Client: The target is an exonuclease domain-containing protein from a viral metagenome, possibly just one domain of it.

Target sequence: MKVLIFDTETTGLLPRSVTSIEQIPYIIQLCYLVYDTTTHEFASQNDYIRIPDNVVVSAESQKIHGIAREKLNEEGIDIHEALFNFNHQYKQCDFVVAHNISFDEKMINYECVRNIMSPIIHKFDPSKTFYCTMKKSIQICKIERETKTGRKYFKWPRLTELHEHLFKQTPYKLHNAYHDNLVCLRCFVEMHFGHDLMIVNEHFKNEFEPILNE

My starting minibinder, 91 residues long: MEVDVKIEVLEIKKTKNGFYVVLFRITFKIKDEPAKVVDIDVYFPNVETLDELKKEIKKFKKKFKKYAKKNIDFKDLKDFVFKIALGMYLE

Backbone model:
Amino acid sequence: MKVLIFDTETTGLLPRSVTSIEQIPYIIQLCYLVYDTTTHEFASQNDYIRIPDNVVVSAESQKIHGIAREKLNEEGIDIHEALFNFNHQYKQCDFVVAHNISFDEKMINYECVRNIMSPIIHKFDPSKTFYCTMKKSIQICKIERETKTGRKYFKWPRLTELHEHLFKQTPYKLHNAYHDNLVCLRCFVEMHFGHDLMIVNEHFKNEFEPILNE
Amino acid sequence: MEVDVKIEVLEIKKTKNGFYVVLFRITFKIKDEPAKVVDIDVYFPNVETLDELKKEIKKFKKKFKKYAKKNIDFKDLKDFVFKIALGMYLE
């Protein structure tokens, strides 16, 4: 079967409720991997996306993802091309995976609506399995926190915290959807199939080692 | 207040990636106000034939008119069109 692992970098956060176009951040990077569970091969797509000149990339956003407007202007593709390419791969996959999949799902679908296109991702499609590595790892990582009132709970693990739990390695600080997506893929394959891609896939190892080594 | 909505097809194209794209002219009429006109490209990513596209155009026109009549705010026409699309696609 084919697995789609995807991640987005955006110009900002989503509000709880969207009532106007200005409240929706823009996707500036869309990265996805198609992993074949029978051959253990993966293929990647990493799209930087051109955004309108009047859209501000906030300093806070740029600190997180490291993507300057100049890179978007030079390497960015049209959002319609990015969504077409994503939709093509999404339709062929049985599993759809992300770390905090709700955010990335919403971002894809809001970009569709902004561009007067029907949404691509249908969360309740019975032909697909949606897998959130964040939610699935809560009881694996068991990272304890307390509320302001002293109640204890397990936090939702960050992707780096999950990777450290599974592999006892901390990826070098991630500022890019492609690197985050490789970490997510490694975590997913370990959690769901019990395999480490660093061992079974030389191409993955060569792409992934730089993320570990600083 | 009710809005009368007229939707005209100005052009049908295919992108190099194979999406059908339809340029619509949408005219909004409210009693005692000047008509407002917007031209928008609408993408139909899952349409493979012109016959399928004709069906999808009819569905789009029906749905758009329905949602436009429920949501009347013309301060920013692009934002208004977005609110209609939000209602059409995500509700």

Where does it sit?

Consultant: On a largely hydrophobic patch of helices and loops, including target F84, Y110 to I120, and V18 to I24. The binder meets it mainly with its strands and second helix. Every structure, gain and loss discussed here is computed rather than measured.

Client: What about swapping the binder's D to N at position 41 and N to T at position 46?

Consultant: Binder D41 grazes target N115 and I116, and N46, in a loop, hydrogen-bonds to target N87. The variant is predicted to bind more weakly than the start, which remains the parent, our running best. N41 brushes target I116, and T46 only skims P119 and H122. Losing the N87 bond is a plausible cause.

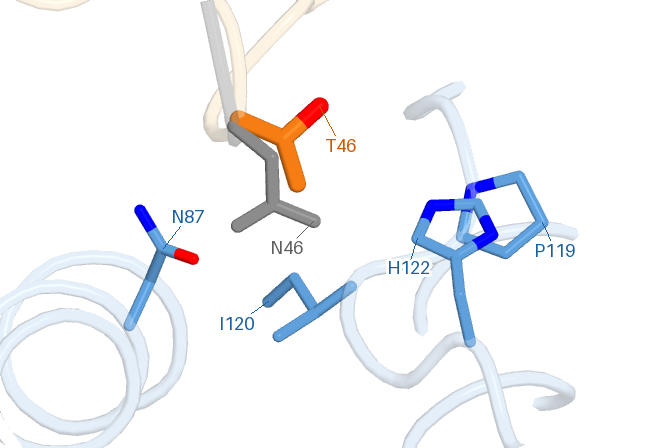
N to T at position 46 near target N87, P119 and H122, with the old binder laid onto the new pose, the old side chain gray, the new orange and target residues blue. Each close-up shows one of several predicted models, with close polar atoms joined by dashes; only those that persist from model to model count as bonds in the text.

Client: And F to L at position 60 with D to Y at position 79?

Consultant: F60, in the binder's first helix, has no lasting target contact, while D79, in the second, lies near the like-charged target E22. This is expected to be a far weaker binder. It cannot be placed reliably, so contacts offer no explanation.

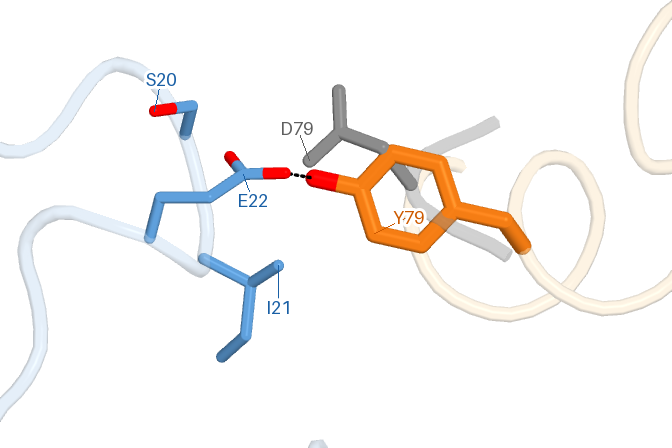
D to Y at position 79, beside target S20, I21 and E22.

Client: How about Y to V at position 43 and Y to I at position 89?

Consultant: Y43, on the binder's third strand, rests against target H80 and M117 and forms a backbone hydrogen bond with I116. Y89, on the second helix, covers target V113 and M117 to P119. The pair is far inferior by the score, with no dependable pose. Smaller, branched side chains may leave these surfaces uncovered.

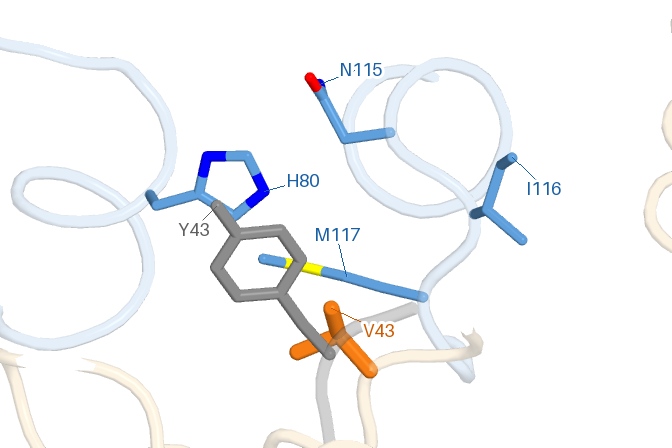
Y to V at position 43, with target H80, I116 and M117.

Client: What of N to K at position 46 and A to K at position 85?

Consultant: Binder N46 bonds to target N87, and A85, on the second helix, just reaches target V113 and I116. Binding is predicted to be much weaker, and the placement is uncertain. A long, charged lysine may fit poorly beside those hydrophobic residues, though either swap could be responsible.

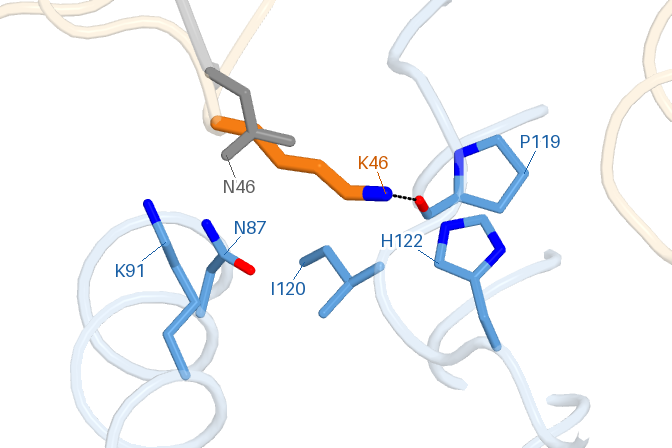
N to K at position 46, near target N87 and K91.

Client: Next, K to H at position 83 with Y to I at position 89?

Consultant: On the binder's second helix, K83 grazes target T19, and Y89 lies against V113 and the M117 loop. This round gives a much weaker predicted binder with no settled pose. Removing the ring at 89 is again a suspect, but it isn't isolated.

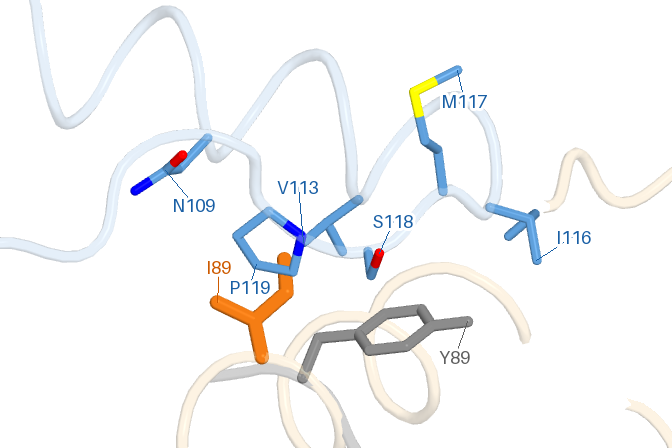
Y to I at position 89, laid onto the earlier design's pose near target V113, M117 and P119.

Client: And N to D at position 46 with Y to L at position 89?

Consultant: Binder N46 supplies the bond to target N87, and Y89 the contact with V113 and the M117 loop. By the score, the result is far inferior. No reliable arrangement emerges. Leucine is hydrophobic but may not replace a flat ring, and aspartate cannot donate a hydrogen bond as asparagine does.

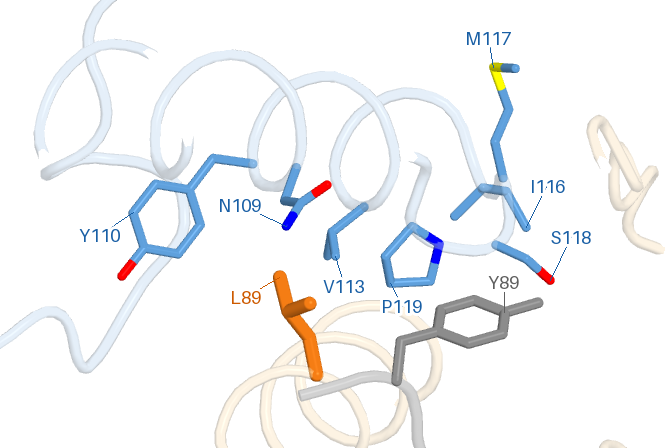
Y to L at position 89, among target Y110, V113, M117 and P119.

Client: What happens with F to Y at position 19 and A to K at position 85?

Consultant: F19, on the binder's second strand, touches target F84 and M117, while A85 skims V113 and I116. The variant is predicted to bind far more weakly, and its position is unresolved. Lysine at 85 is a recurring suspect, although burying a new hydroxyl at 19 could also cost something.

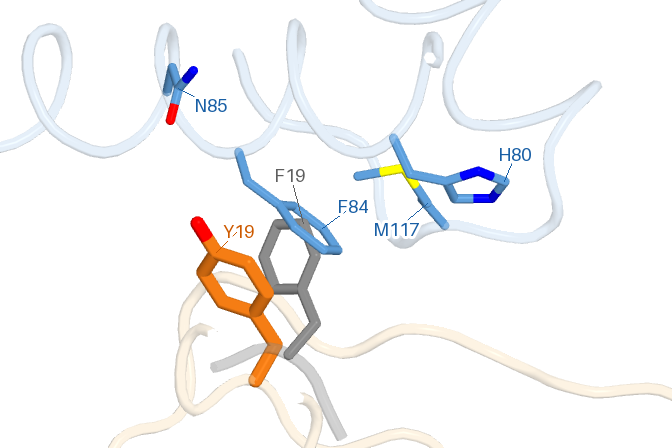
F to Y at position 19, near target H80, F84 and M117.

Client: Then Y to H at position 43 and D to P at position 79?

Consultant: Binder Y43 meets target H80, I116 and M117, and D79 neighbors target E22. A far weaker binder is expected, with no trustworthy pose. Histidine offers less hydrophobic surface, and proline may disturb the second helix.

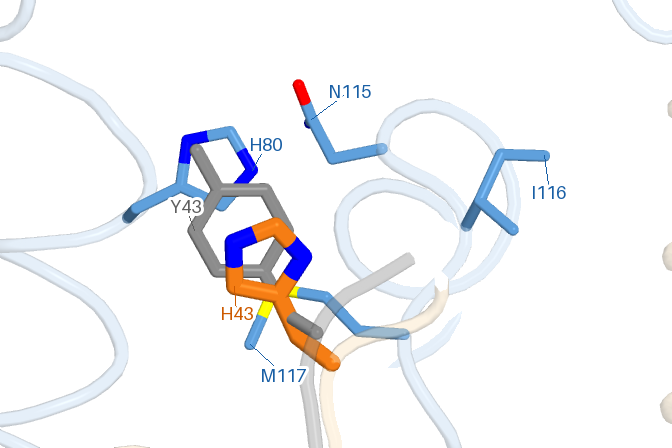
Y to H at position 43, beside target H80, I116 and M117.

Client: How do Y to L at position 43 and F to V at position 60 compare?

Consultant: Binder Y43 leans on target H80 and M117, whereas F60 has no steady target partner. This variant is inferior by the score and cannot be positioned with confidence. Leucine may only partly replace the ring, or valine may loosen the binder's own packing.

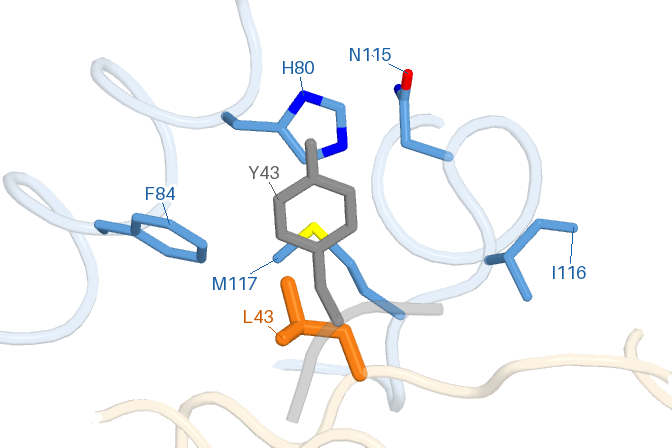
Y to L at position 43, with target H80, F84 and M117.

Client: What about P to I at position 45 and D to E at position 79?

Consultant: P45, on the binder's third strand, touches target M117, and D79 sits near target E22. This design is predicted to bind far more tightly and becomes the parent, keeping both swaps. I45 reaches target N87, M117 and I120. E79 rests on target S20 and hydrogen-bonds to it and to the I21 backbone. Isoleucine probably suits a strand and its hydrophobic neighbors better, while glutamate keeps the charge but adds reach. Their contributions can't be separated.

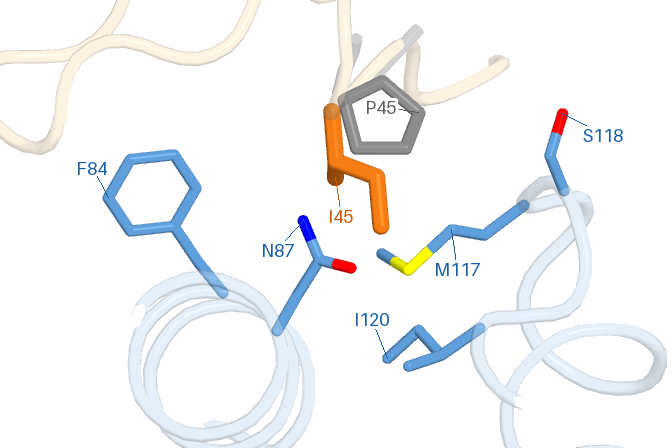
P to I at position 45, near target F84, N87, M117 and I120.

Client: And E to D at position 79 with Y to F at position 89?

Consultant: Binder E79 bonds to target S20 and I21, and Y89 covers V113 and the M117 loop. Predicted binding is weaker than the new parent's. D79 still touches S20 but loses the hydrogen bonds, F89 keeps the tyrosine's contacts, and binder F82 gains target V18. That suggests length matters at 79, though the missing hydroxyl at 89 may count too.

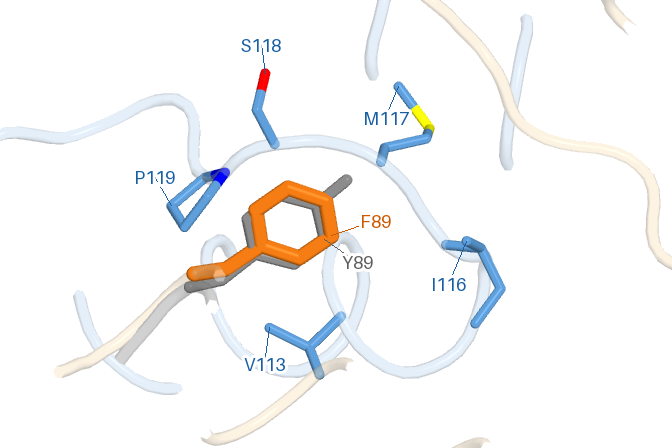
Y to F at position 89, against target V113, M117 and P119.

Client: What of F to Y at position 82 and A to S at position 85?

Consultant: F82, on the binder's second helix, nestles among target S20, I21, I24, V113 and R114, while A85 grazes V113 and I116. This is expected to be a weaker binder. Y82 now lies against target I116, and E79 loses its bonds. Binder S85 bonds to the target V113 backbone, Y89 bonds to N109 and L86 meets S20, but these don't compensate. The added hydroxyls may shift the helix from its seat.

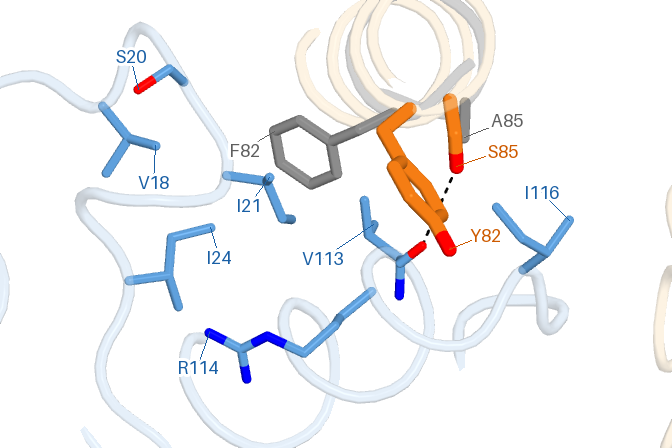
F to Y at position 82 and A to S at position 85, near target I21, I24, V113 and I116.

Client: Next, F to V at position 19 and F to M at position 80?

Consultant: In this parent, F19 touches target H80 and F84, and binder F80 makes no steady target contact. The variant is superior by the score, so both swaps carry forward. V19 keeps target F84, and M80 stays off the interface. Binder Y43 gains target F84, and Y89 gains I116. The smaller valine may let Y43 settle closer, though M80 could act through the fold.

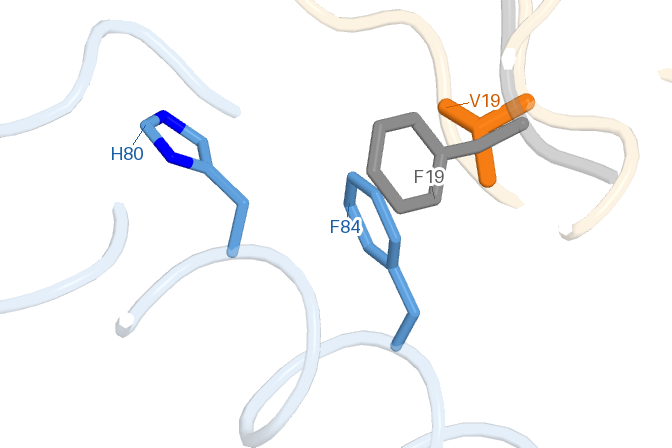
F to V at position 19, beside target H80 and F84.

Client: How about L to A at position 53 and Y to F at position 89?

Consultant: L53, in the binder's first helix, has no regular target contact, and Y89 now spans target V113 and I116 to P119. The pair is predicted to bind more weakly. F89 drops I116, although binder Y43 adds a backbone bond to target S118. The cost might come from the lost hydroxyl or from poorer internal packing around A53.

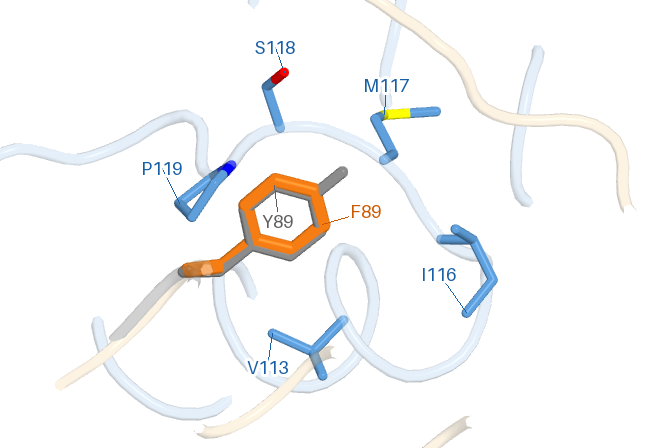
Y to F at position 89, with target V113, I116 and M117.

Client: And N to A at position 17 with F to M at position 82?

Consultant: N17, in a binder loop, touches target F84, and F82 sits among target I21, I24, V113 and their neighbors. The result is far inferior by the score. A17 keeps its contact, but M82 only brushes target R114 and I116, E79 loses its I21 bond, and Y89 leaves I116. A new salt bridge from binder E48 to target K91 doesn't make up for this. Flexible methionine probably anchors the helix less well than a rigid ring.

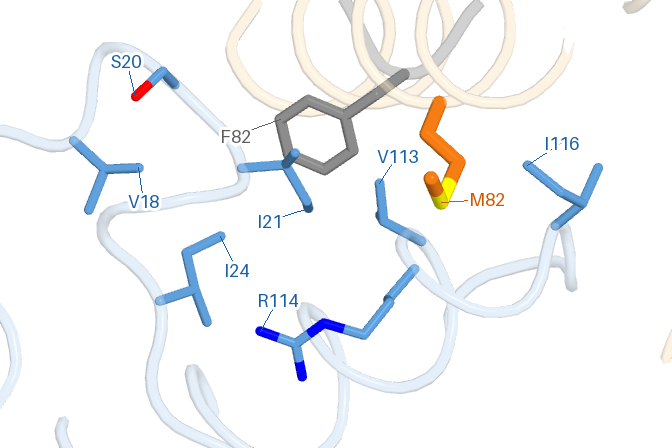
F to M at position 82, among target I21, I24, V113 and R114.

Client: What happens with T to V at position 15 and D to N at position 41?

Consultant: T15, on the binder's first strand, just reaches target F84, and D41 skims N115 and I116. This is expected to be a stronger binder, and it becomes the parent. Binder V15 and K16 now press against target F84, replacing N17, while N41 remains marginal. Trading a hydroxyl for a methyl plausibly suits that ring. Removing the charge at 41 may help too, though that swap also appeared in the inferior first round.

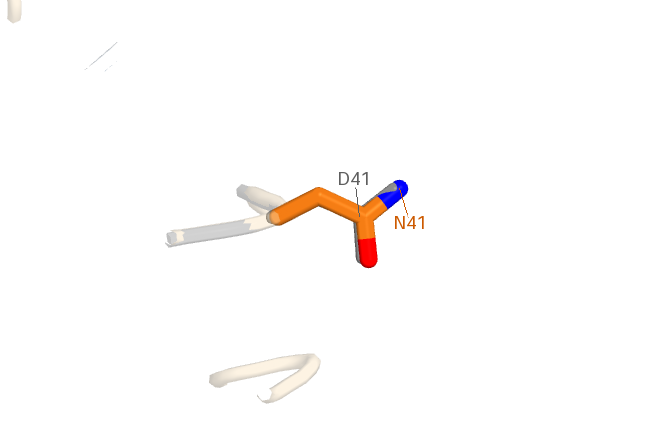
D to N at position 41, with no target residue close enough to draw.

Client: Then Y to D at position 43 and I to P at position 45?

Consultant: Both binder residues lie against target F84 and M117, and Y43 also meets H80 and bonds to the I116 backbone. The variant is predicted to bind far more weakly, with no convincing pose. A charge on this hydrophobic surface and a proline in the strand are both likely liabilities.

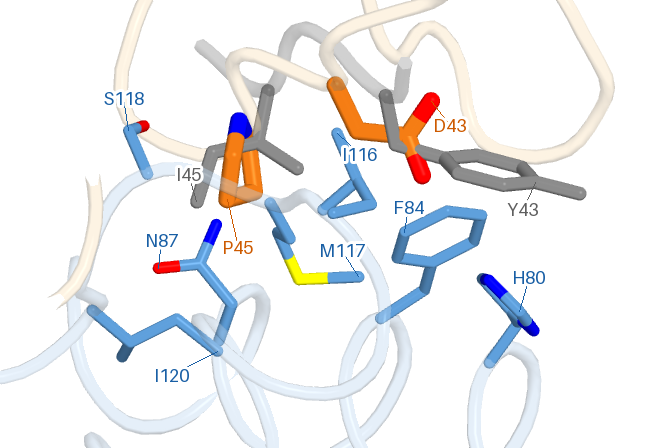
Y to D at position 43 and I to P at position 45, near target H80, F84 and M117.

Client: And Y to F at position 43 with Y to F at position 89?

Consultant: Binder Y43 covers target H80, F84 and M117, and Y89 covers V113 and I116 to P119. By the score, this is inferior. F43 retains the contacts and backbone bond, while F89 loses I116. That hints that the hydroxyl at 89 helps, without clearing the swap at 43.

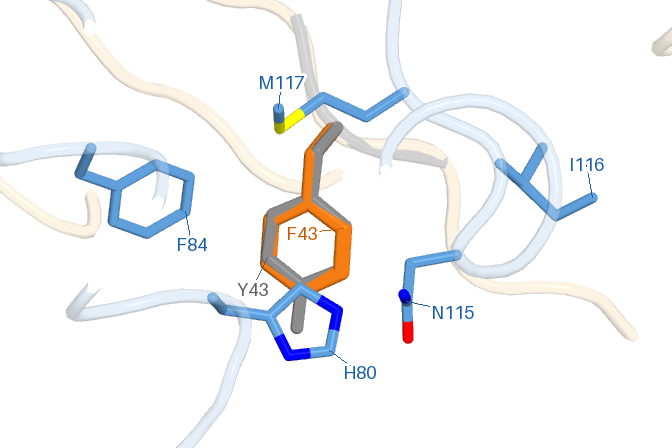
Y to F at position 43, beside target H80, F84, I116 and M117.

Client: Which design comes out best?

Consultant: The one from round sixteen, carrying V15, V19, N41, I45, E79 and M80. It is predicted to bind far more tightly than the start, with a confidently modelled interface.

Final sequence: MEVDVKIEVLEIKKVKNGVYVVLFRITFKIKDEPAKVVDINVYFINVETLDELKKEIKKFKKKFKKYAKKNIDFKDLKEMVFKIALGMYLE

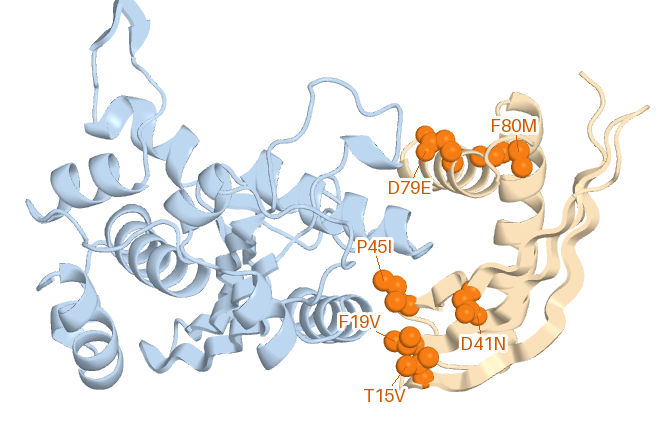
The final complex, with the target pale blue, the binder pale orange and side chains that differ from the start as orange spheres.

Client: So what does this target want from a binder?

Consultant: The predictions favor hydrophobic cover for target F84 and M117: valines at binder positions 15 and 19, isoleucine at 45, and tyrosine at 43, whose backbone pairs with target I116. Beside these, binder N46 offers an amide to target N87.

On the binder's second helix, they favor E79 reaching target S20 and I21, the F82 ring among I21, I24 and V113, and Y89 across the M117 loop. Binder L86 and L90 cover target Y110 and V113, but were never varied.

They disfavor replacing either tyrosine, even with phenylalanine, as well as tyrosine or methionine at 82, lysine or serine at 85, proline at 45, and giving up the hydrogen bonds at 46 or 79. Since all swaps came in pairs, each single-position preference remains an inference.